The target was a thioredoxin-like protein from Haliotis, possibly a single domain of it.

Target sequence: MRHVRTRVDFDESLAVNHGKLVVVDFYRDGCPACKEMTPFLEFLSKDFMYRDIVFLKVNVDVNQETATACNVTFLPTFKFYRSRREVDQIEGADQSQLVAKIQKHM

Starting antibody Fv, numbered sequentially along each chain: VH: QVQLQQSRAELARPGASVKMSCKASGYTFDTIAFQWVKQRPGQALEWIGYILLINGKAKNNQKFKDKATLTADKSSSTAYMQLSSLTSDDSAVYYCARYYVGKEYWGQGTTLTVSS VL: DIVLTQSPAILSVTPGDSVSLSCRASQSVELSLHWYQQRSHESPRLLITYGFRLASGIPSRFSGNGSGTDFTLNINSVETEDFGMYFCQQLYSSPPTFGGGTKLEIK

Backbone model:
Amino acid sequence: MRHVRTRVDFDESLAVNHGKLVVVDFYRDGCPACKEMTPFLEFLSKDFMYRDIVFLKVNVDVNQETATACNVTFLPTFKFYRSRREVDQIEGADQSQLVAKIQKHM
Amino acid sequence: QVQLQQSRAELARPGASVKMSCKASGYTFDTIAFQWVKQRPGQALEWIGYILLINGKAKNNQKFKDKATLTADKSSSTAYMQLSSLTSDDSAVYYCARYYVGKEYWGQGTTLTVSS
Amino acid sequence: DIVLTQSPAILSVTPGDSVSLSCRASQSVELSLHWYQQRSHESPRLLITYGFRLASGIPSRFSGNGSGTDFTLNINSVETEDFGMYFCQQLYSSPPTFGGGTKLEIK
Repeated sequence: MRHVRTRVDFDESLAVNHGKLVVVDFYRDGCPACKEMTPFLEFLSKDFMYRDIVFLKVNVDVNQETATACNVTFLPTFKFYRSRREVDQIEGADQSQLVAKIQKHM
Repeated sequence: QVQLQQSRAELARPGASVKMSCKASGYTFDTIAFQWVKQRPGQALEWIGYILLINGKAKNNQKFKDKATLTADKSSSTAYMQLSSLTSDDSAVYYCARYYVGKEYWGQGTTLTVSS
Repeated sequence: DIVLTQSPAILSVTPGDSVSLSCRASQSVELSLHWYQQRSHESPRLLITYGFRLASGIPSRFSGNGSGTDFTLNINSVETEDFGMYFCQQLYSSPPTFGGGTKLEIK
């Protein structure tokens, strides 16, 4: 999964993937709930149903500008983008809800 | 625990259509993705496609795009597959399966026989 | 489409024998290969996920190994209930595809 370290890189990542669903995991080092979700996202990214979905990670302490611009106030937060627009979000570590939201928007 | 119950065996003539069903029980309807698989005797299993129960969106194997139409009824937790323009090559056992990360549930299969 | 080639087509053994079944992919599927058992007149039963992970409720005499293009299902000390068909399936890319199967039969 690709780590996005700057606001410019974030905006470019959304632009390059405009025809795909983009799922962004906003996290912090030392967040247990965030760590719980990482292996699950790796699993999804390699599955035939979800391989065309773009999974990005944003460390909110490294890329504060992006986290602020996206109004991230809870960790982990998953934001869903299509064609540069946020279409959905999840606050918290809920695997079932993550799968349901992916299915809704893919 | 999810259980999948498939409809009865079908006998059909060439050129006809049939519609078979797969009903899920024992789980929340919204997260189910139904997959369909064809099995002819002595041949490899073939993936037909899936349908998402949450929104009715389907993805078919290109091989079956003009043969199989996948639909779902959210209120009854039931997926359907319609096979059209039947030929003897369509005679097979058809399975539905629920796919979820780390878990997989199969129906008992529906046998279709196409004969003149 | 990714083609999976299973060998041998038929494997005749006596209970207590240990066997290995082969599945070869036409291109890399990384670890996204699963193994199924199908007994006569039954639905497929998941044995191994992601090349080596034993599915829930499956006896430890079953094991899998391999990655990329070459995969093996091992059955240590075959029991009478193990006779039947074995299929591999790749879930790496759409469409998912199955191998042609190996029939494990009593000698």

All structures and binding outcomes described here were computed, and none was measured.

## Step 1: H:Tyr99 and L:Leu91

The first substitutions were H:Tyr99 to Arg and L:Leu91 to Asn (H: and L: mark the heavy and light chains; unprefixed residues are the target's). H:Tyr99, in CDR-H3, hydrogen-bonded to Asp47 and lay against Met49. L:Leu91, in CDR-L3, met Phe48 through packing and a backbone hydrogen bond.

Predicted binding was essentially unchanged, and the starting design remained the parent sequence. The arginine made no lasting contact, while the asparagine kept the backbone bond and added one to Asp47, possibly compensating.

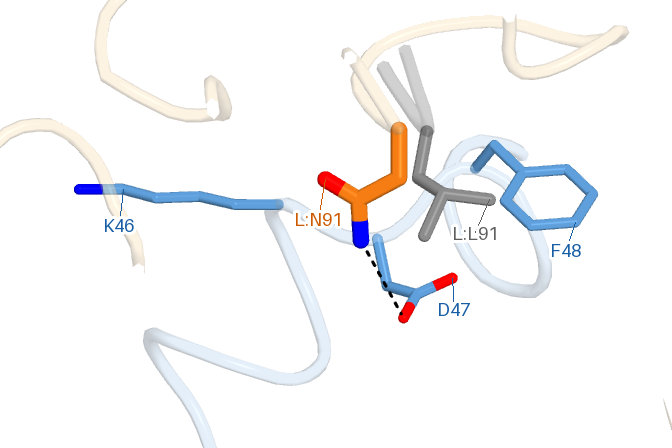
L:Leu91 to Asn near Lys46, Asp47 and Phe48, with the old side chain gray, the new one orange and target residues blue. Dashes in these pictures mark polar contacts in a single prediction; the text goes by what most predictions agree on, which may be fewer bonds.

## Step 2: H:Tyr50 and L:Ser93

H:Tyr50 to Phe was paired with L:Ser93 to Asn. The CDR-H2 tyrosine rested on Phe48 and Met49, and the CDR-L3 serine only grazed Phe48 and Arg51.

The variant was a poorer predicted binder and was discarded. Phenylalanine kept the same packing and asparagine hydrogen-bonded to Arg51, so the contacts did not explain the decline.

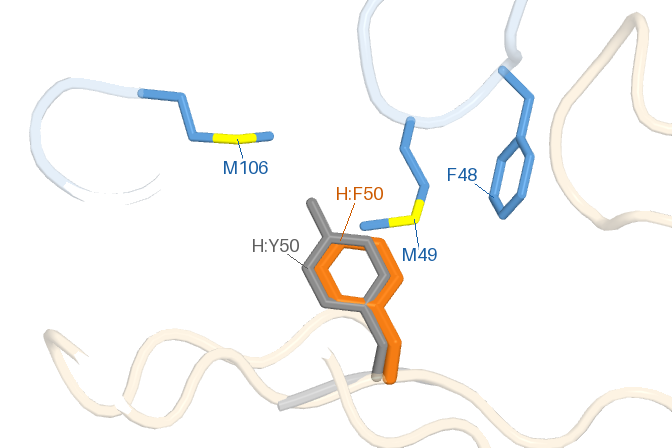
H:Tyr50 to Phe beside Phe48, Met49 and Met106.

## Step 3: H:Tyr50 and L:Glu30

H:Tyr50 to Ser removed the ring over Phe48 and Met49. L:Glu30 to Leu replaced a CDR-L1 residue in marginal contact with Lys46.

Predicted binding was much weaker, and the pair was dropped. No reliable complex was modelled. Serine was probably too small to cover the two hydrophobic side chains, although losing a charge near Lys46 may also have mattered.

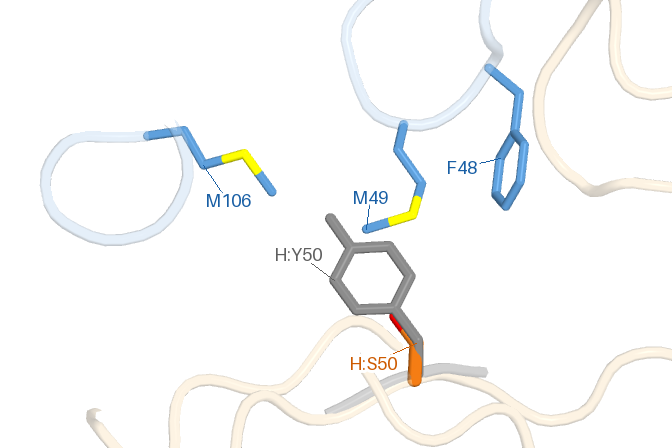
H:Tyr50 to Ser, laid onto the parent's pose, with Phe48, Met49 and Met106.

## Step 4: H:Leu52 and L:Ser94

This step combined H:Leu52 to Arg with L:Ser94 to Phe. The CDR-H2 leucine lay against Gln103 and Met106, while the CDR-L3 serine brushed Phe48.

The variant was expected to bind about as well as the parent sequence, which was retained. Arginine hydrogen-bonded to the Gln103 backbone, and phenylalanine settled against Phe48. However, the antibody moved, bringing CDR-H1 onto Val99, Ala100 and Lys104 while breaking the hydrogen bonds of H:Asn55 and H:Tyr99. Gains and losses apparently balanced.

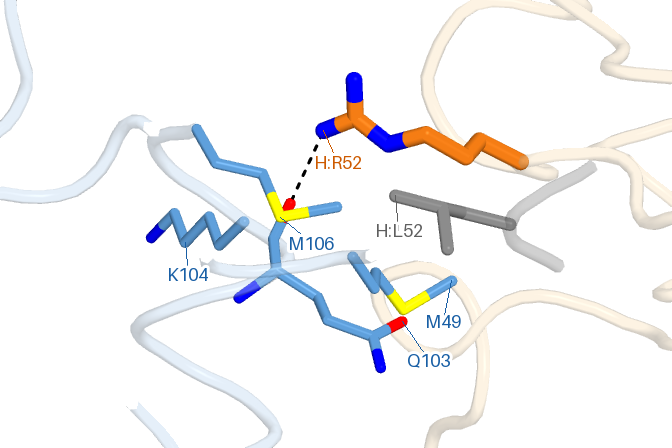
H:Leu52 to Arg among Met49, Gln103, Lys104 and Met106.

## Step 5: H:Tyr50 and H:Leu52

H:Tyr50 to Trp and H:Leu52 to Tyr enlarged the residues facing Phe48 and Met49, and Gln103 and Met106, respectively.

Together they were predicted to weaken binding greatly, and neither was kept. The antibody could not be placed with confidence. Larger rings so close together may have crowded CDR-H2.

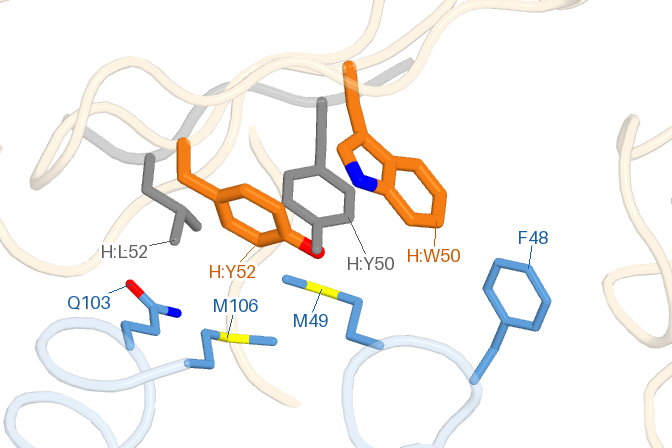
H:Leu52 to Tyr and H:Tyr50 to Trp near Phe48, Met49, Gln103 and Met106.

## Step 6: H:Thr31 and L:Ser94

H:Thr31 to Ile accompanied L:Ser94 to Gly. The CDR-H1 threonine lightly touched Ala100 and Gln103, and the serine skimmed Phe48.

The result was a far poorer predicted binder and was set aside. It had no dependable binding orientation, which such faint original contacts did not explain, though glycine might have loosened CDR-L3.

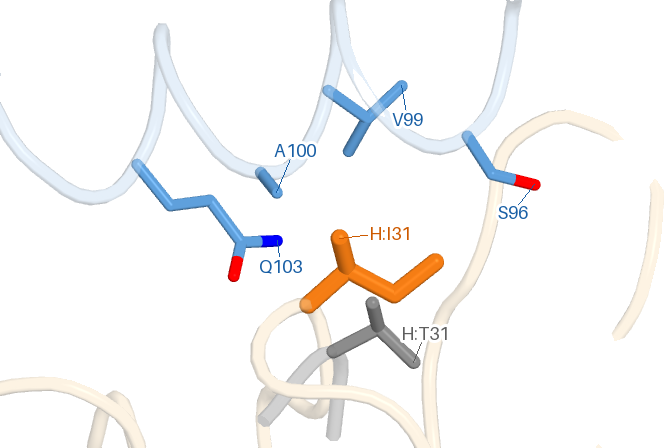
H:Thr31 to Ile facing Ser96, Val99, Ala100 and Gln103.

## Step 7: H:Tyr100 and L:Leu91

H:Tyr100 to His altered a CDR-H3 contact with Val99, and L:Leu91 to Asp altered one with Phe48.

Predicted binding fell sharply, so the parent sequence stood. No credible complex emerged. Since neutral asparagine had been tolerated at L:91 in step 1, repulsion between aspartate and Asp47 was plausible, but the histidine could also have been responsible.

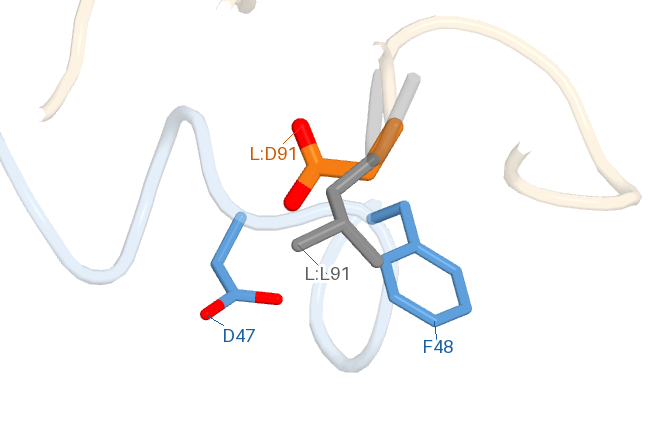
L:Leu91 to Asp next to Asp47 and Phe48.

## Step 8: H:Ile32 and L:Ser32

The substitutions were H:Ile32 to Tyr and L:Ser32 to Tyr, in the first CDR of each chain. The isoleucine had no persistent target contact, and the serine just reached Lys46.

The pair was predicted to strengthen binding, and this variant became the parent sequence. L:Tyr32 lay against Lys46 and Arg51, whose long side chains suit an aromatic ring, whereas H:Tyr32 only grazed Gln103. H:Lys57 gained a hydrogen bond to the Lys104 backbone, and the L:Leu91 backbone bond switched from Phe48 to Arg51. The contacts pointed to the light-chain tyrosine, but it was not tested alone.

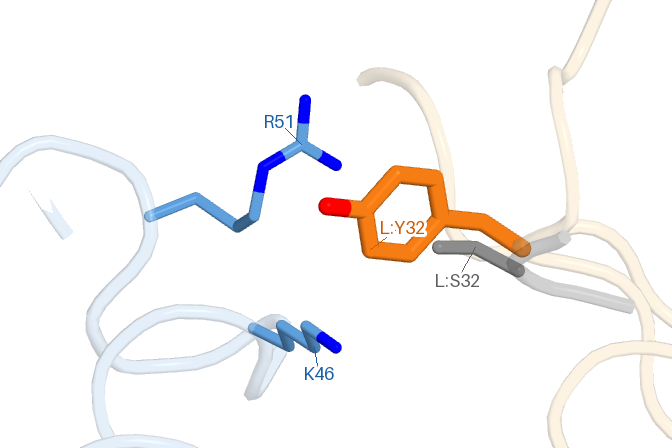
L:Ser32 to Tyr with Lys46 and Arg51, the old binder laid onto the new pose.

## Step 9: H:Leu52 and H:Tyr99

H:Leu52 to Gly deleted a side chain resting on Gln103. H:Tyr99 to Phe removed the hydroxyl from a residue that hydrogen-bonded to Asp47 and contacted Met49.

This variant was expected to be a much weaker binder and was abandoned. Its position on the target was uncertain. Because step 1 had tolerated losing H:Tyr99, albeit with possible compensation, a gap or added flexibility at H:52 seemed the likelier cause.

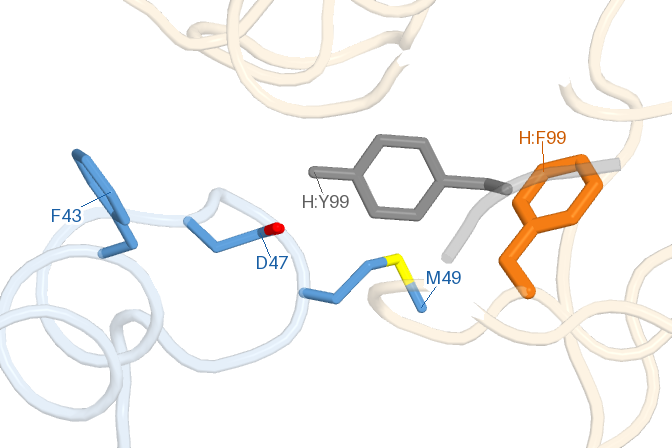
H:Tyr99 to Phe near Phe43, Asp47 and Met49.

## Step 10: H:Ile54 and L:Leu91

H:Ile54 to Val was combined with L:Leu91 to Ile. The CDR-H2 isoleucine contacted Gln103, while the leucine met Phe48 and bonded through its backbone to Arg51.

Although conservative, the substitutions were predicted to weaken binding markedly and were not adopted. Valine touched Lys104 instead, and L:Ile91 kept Phe48 but lost Arg51. H:Asn55 and H:Lys57 lost their hydrogen bonds to the backbone of Gln103, Lys104 and Met106, suggesting that CDR-H2 had lost its seating on the target's C-terminal end.

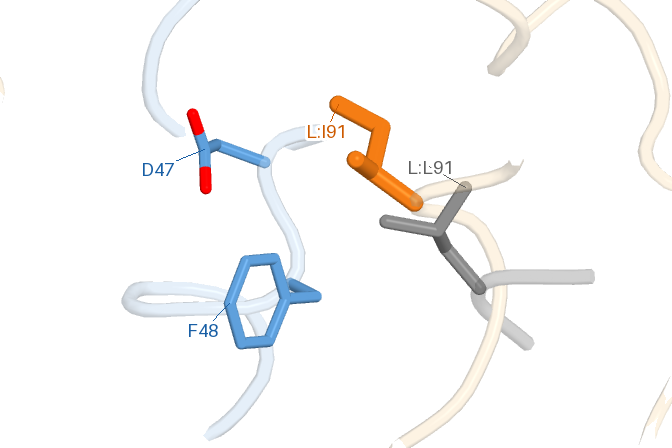
L:Leu91 to Ile beside Asp47 and Phe48.

## Step 11: H:Thr31 and H:Gly102

H:Thr31 to Ser came with H:Gly102 to Arg. The threonine now sat against Ala100, with a backbone hydrogen bond to Gln103. The CDR-H3 glycine made slight contact with Phe43 and Asp47.

Predicted binding was far weaker, and the parent sequence was kept. Serine retained only Ala100, and arginine leaned on Phe43. The bonds from H:Lys57 to Lys104 and L:Leu91 to Arg51 also disappeared, perhaps because the arginine's bulk disturbed the wider fit.

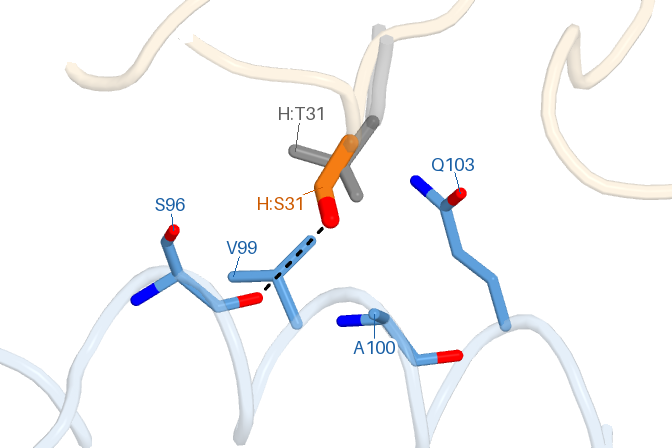
H:Thr31 to Ser alongside Ser96, Val99, Ala100 and Gln103.

## Step 12: H:Tyr32 and H:Ile54

H:Tyr32 to Glu and H:Ile54 to Leu both involved Gln103, which the tyrosine brushed and the isoleucine pressed against.

Predicted binding held level, and neither was carried forward. Glutamate made no stable contact, and leucine rested on Ala100. The ring at H:32 thus appeared dispensable, supporting L:Tyr32 as the main contributor in step 8.

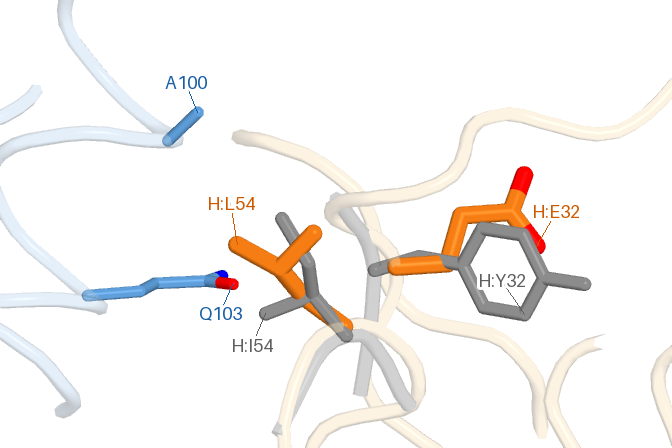
H:Ile54 to Leu and H:Tyr32 to Glu near Ala100 and Gln103.

## Step 13: L:Tyr32 and L:Tyr92

L:Tyr32 to Gln replaced the ring against Lys46 and Arg51. L:Tyr92 to Glu changed a CDR-L3 residue whose backbone hydrogen-bonded to Arg51.

The variant was a comparable predicted binder and did not displace the parent sequence. Glutamine scarcely reached either basic residue, but glutamate formed a salt bridge with Arg51. Charge pairing may have made up for the lost aromatic packing.

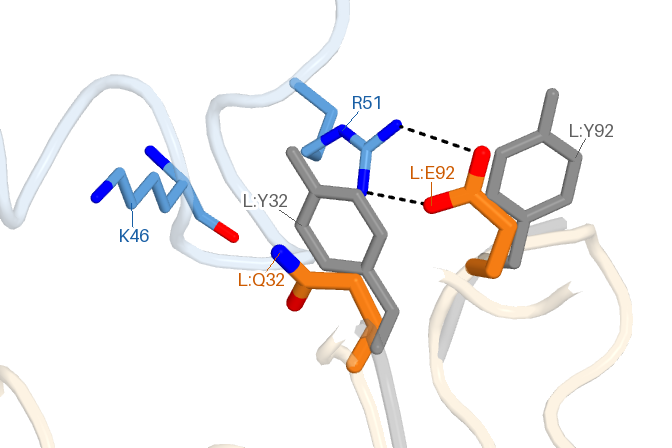
L:Tyr32 to Gln and L:Tyr92 to Glu with Lys46 and Arg51.

## Step 14: H:Leu52 and L:Tyr50

H:Leu52 to Met was made with L:Tyr50 to Ser. The leucine contacted Gln103, and the CDR-L2 tyrosine skirted Phe43, Lys46 and Asp47.

The pair was predicted to weaken binding and was discarded. Methionine spread across Met49, Gln103 and Met106, while serine lost touch with the target. The tyrosine may have mattered more than its light contacts implied, or the flexible methionine may have carried a cost.

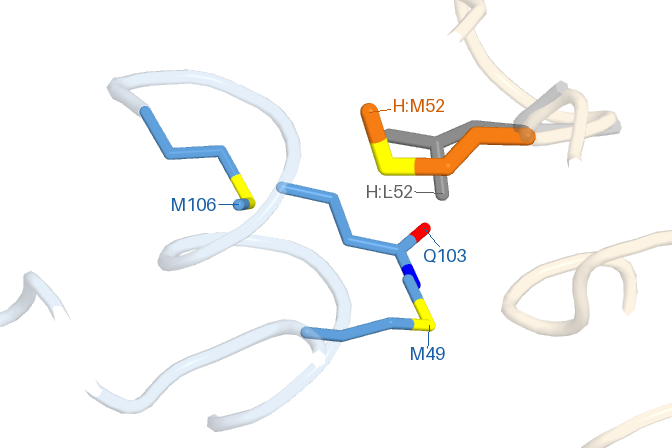
H:Leu52 to Met among Met49, Gln103 and Met106.

## Step 15: H:Val101 and L:Pro96

H:Val101 to Leu was paired with L:Pro96 to Tyr. The CDR-H3 valine lay on Phe40 and Phe43, and the CDR-L3 proline on Phe48.

Predicted binding was stronger, and the variant became the parent sequence. Leucine kept both phenylalanines and also reached Leu44, Asp47 and the target's Tyr50, probably filling this largely hydrophobic patch better. L:Tyr96, H:Tyr99 and L:Tyr32 gathered around Phe48, which left the framework residue H:Trp47. L:Tyr32 also bonded to the Lys46 backbone, while L:Leu91 lost its bond to Arg51. Either substitution, or both, could have produced the gain.

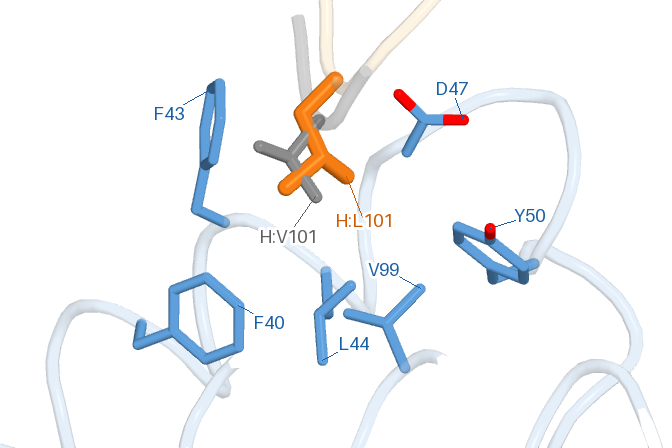
H:Val101 to Leu with the target's Phe40, Phe43, Leu44, Asp47, Tyr50 and Val99.

## Step 16: H:Tyr50 and H:Asn55

H:Tyr50 to Glu replaced the ring over Phe48 and Met49. H:Asn55 to Ile replaced a CDR-H2 residue hydrogen-bonded to the Gln103 backbone.

The outcome was a much poorer predicted binder, which was not retained. No trustworthy placement was found. Glutamate would put a charge against hydrophobic residues, and isoleucine's side chain cannot hydrogen-bond, so both were plausible liabilities.

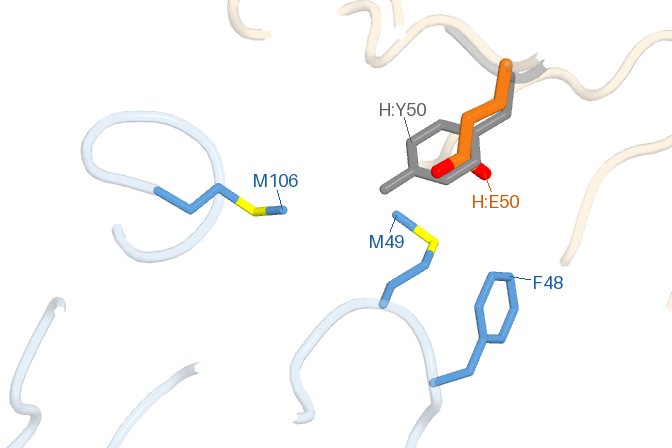
H:Tyr50 to Glu, laid onto the parent's pose, near Phe48, Met49 and Met106.

## Step 17: H:Leu101 and L:Tyr96

H:Leu101 to Trp enlarged the residue spanning Phe40, Phe43, Leu44, Asp47 and the target's Tyr50. L:Tyr96 to Pro restored the original residue against Phe48.

The variant was expected to be a far weaker binder and was dropped. Proline still met Phe48, but tryptophan reached only Phe40 and Phe43. The antibody shifted, regaining the H:Trp47 contact with Phe48 but losing those of H:Ala33 with Met49 and H:Lys57 with Lys104. Tryptophan was probably too large, although the reversion may have contributed.

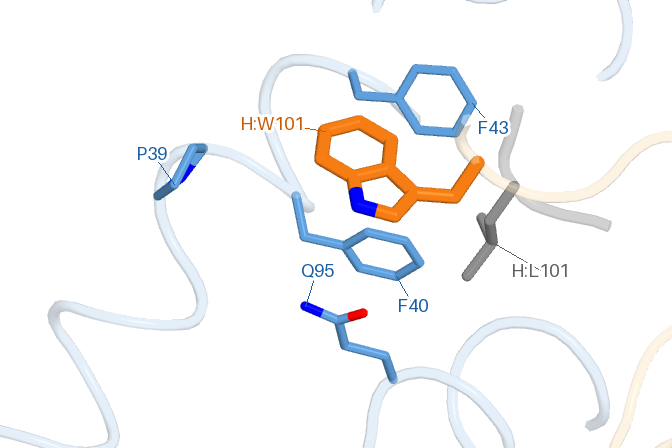
H:Leu101 to Trp near Pro39, Phe40, Phe43 and Gln95, the old binder laid onto the new pose.

## Step 18: H:Tyr32 and L:Tyr50

H:Tyr32 to Asn accompanied L:Tyr50 to Phe. The heavy-chain tyrosine grazed Gln103, and the light-chain tyrosine now hydrogen-bonded to the Phe48 backbone.

Predicted binding was weaker, leaving the parent sequence in place. Asparagine made no lasting contact. Phenylalanine lay against Lys46 without the hydrogen bond, and L:Tyr32 lost its bond to the Lys46 backbone. As step 12 had tolerated losing H:Tyr32, the missing L:Tyr50 hydroxyl was the likelier cause.

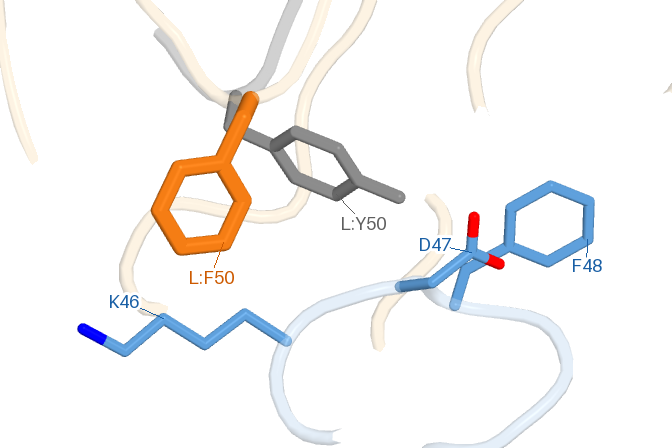
L:Tyr50 to Phe beside Lys46, Asp47 and Phe48.

## Final design and target preferences

The best design was that of step 15, carrying H:Ile32 to Tyr, H:Val101 to Leu, L:Ser32 to Tyr and L:Pro96 to Tyr. It was a far stronger predicted binder than the starting design, with a confidently modelled interface.

Final sequence: VH: QVQLQQSRAELARPGASVKMSCKASGYTFDTYAFQWVKQRPGQALEWIGYILLINGKAKNNQKFKDKATLTADKSSSTAYMQLSSLTSDDSAVYYCARYYLGKEYWGQGTTLTVSS VL: DIVLTQSPAILSVTPGDSVSLSCRASQSVELYLHWYQQRSHESPRLLITYGFRLASGIPSRFSGNGSGTDFTLNINSVETEDFGMYFCQQLYSSPYTFGGGTKLEIK

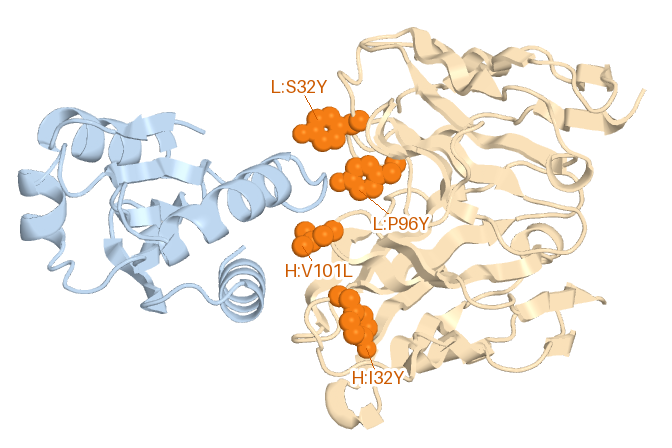
The whole final complex, with the target pale blue, the binder pale orange and side chains differing from the start as orange spheres.

With substitutions made in pairs, preferences at single positions remained inferences. The predictions favored enclosing Phe48 and Met49 with aromatic and aliphatic side chains, supplied by H:Tyr50, H:Tyr99, L:Leu91 and L:Tyr96. Every variant that replaced H:Tyr50 was a poorer predicted binder. The patch around Phe40, Phe43 and Leu44 suited a medium-sized aliphatic residue, leucine, at H:101.

Around Lys46 and Arg51, the predictions favored tyrosines at L:32 and L:50, which offered both packing and hydrogen bonds to the loop backbone, with glutamate at L:92 a possible alternative partner for Arg51. At the target's C-terminal end, they favored packing by H:Thr31, H:Leu52 and H:Ile54, with H:Asn55 and H:Lys57 bonding to the backbone. H:32 appeared to matter little.

The clearest things to avoid were small, charged or oversized residues at H:50, glycine at H:52, aspartate at L:91 beside Asp47, and excess bulk at H:101 or H:102.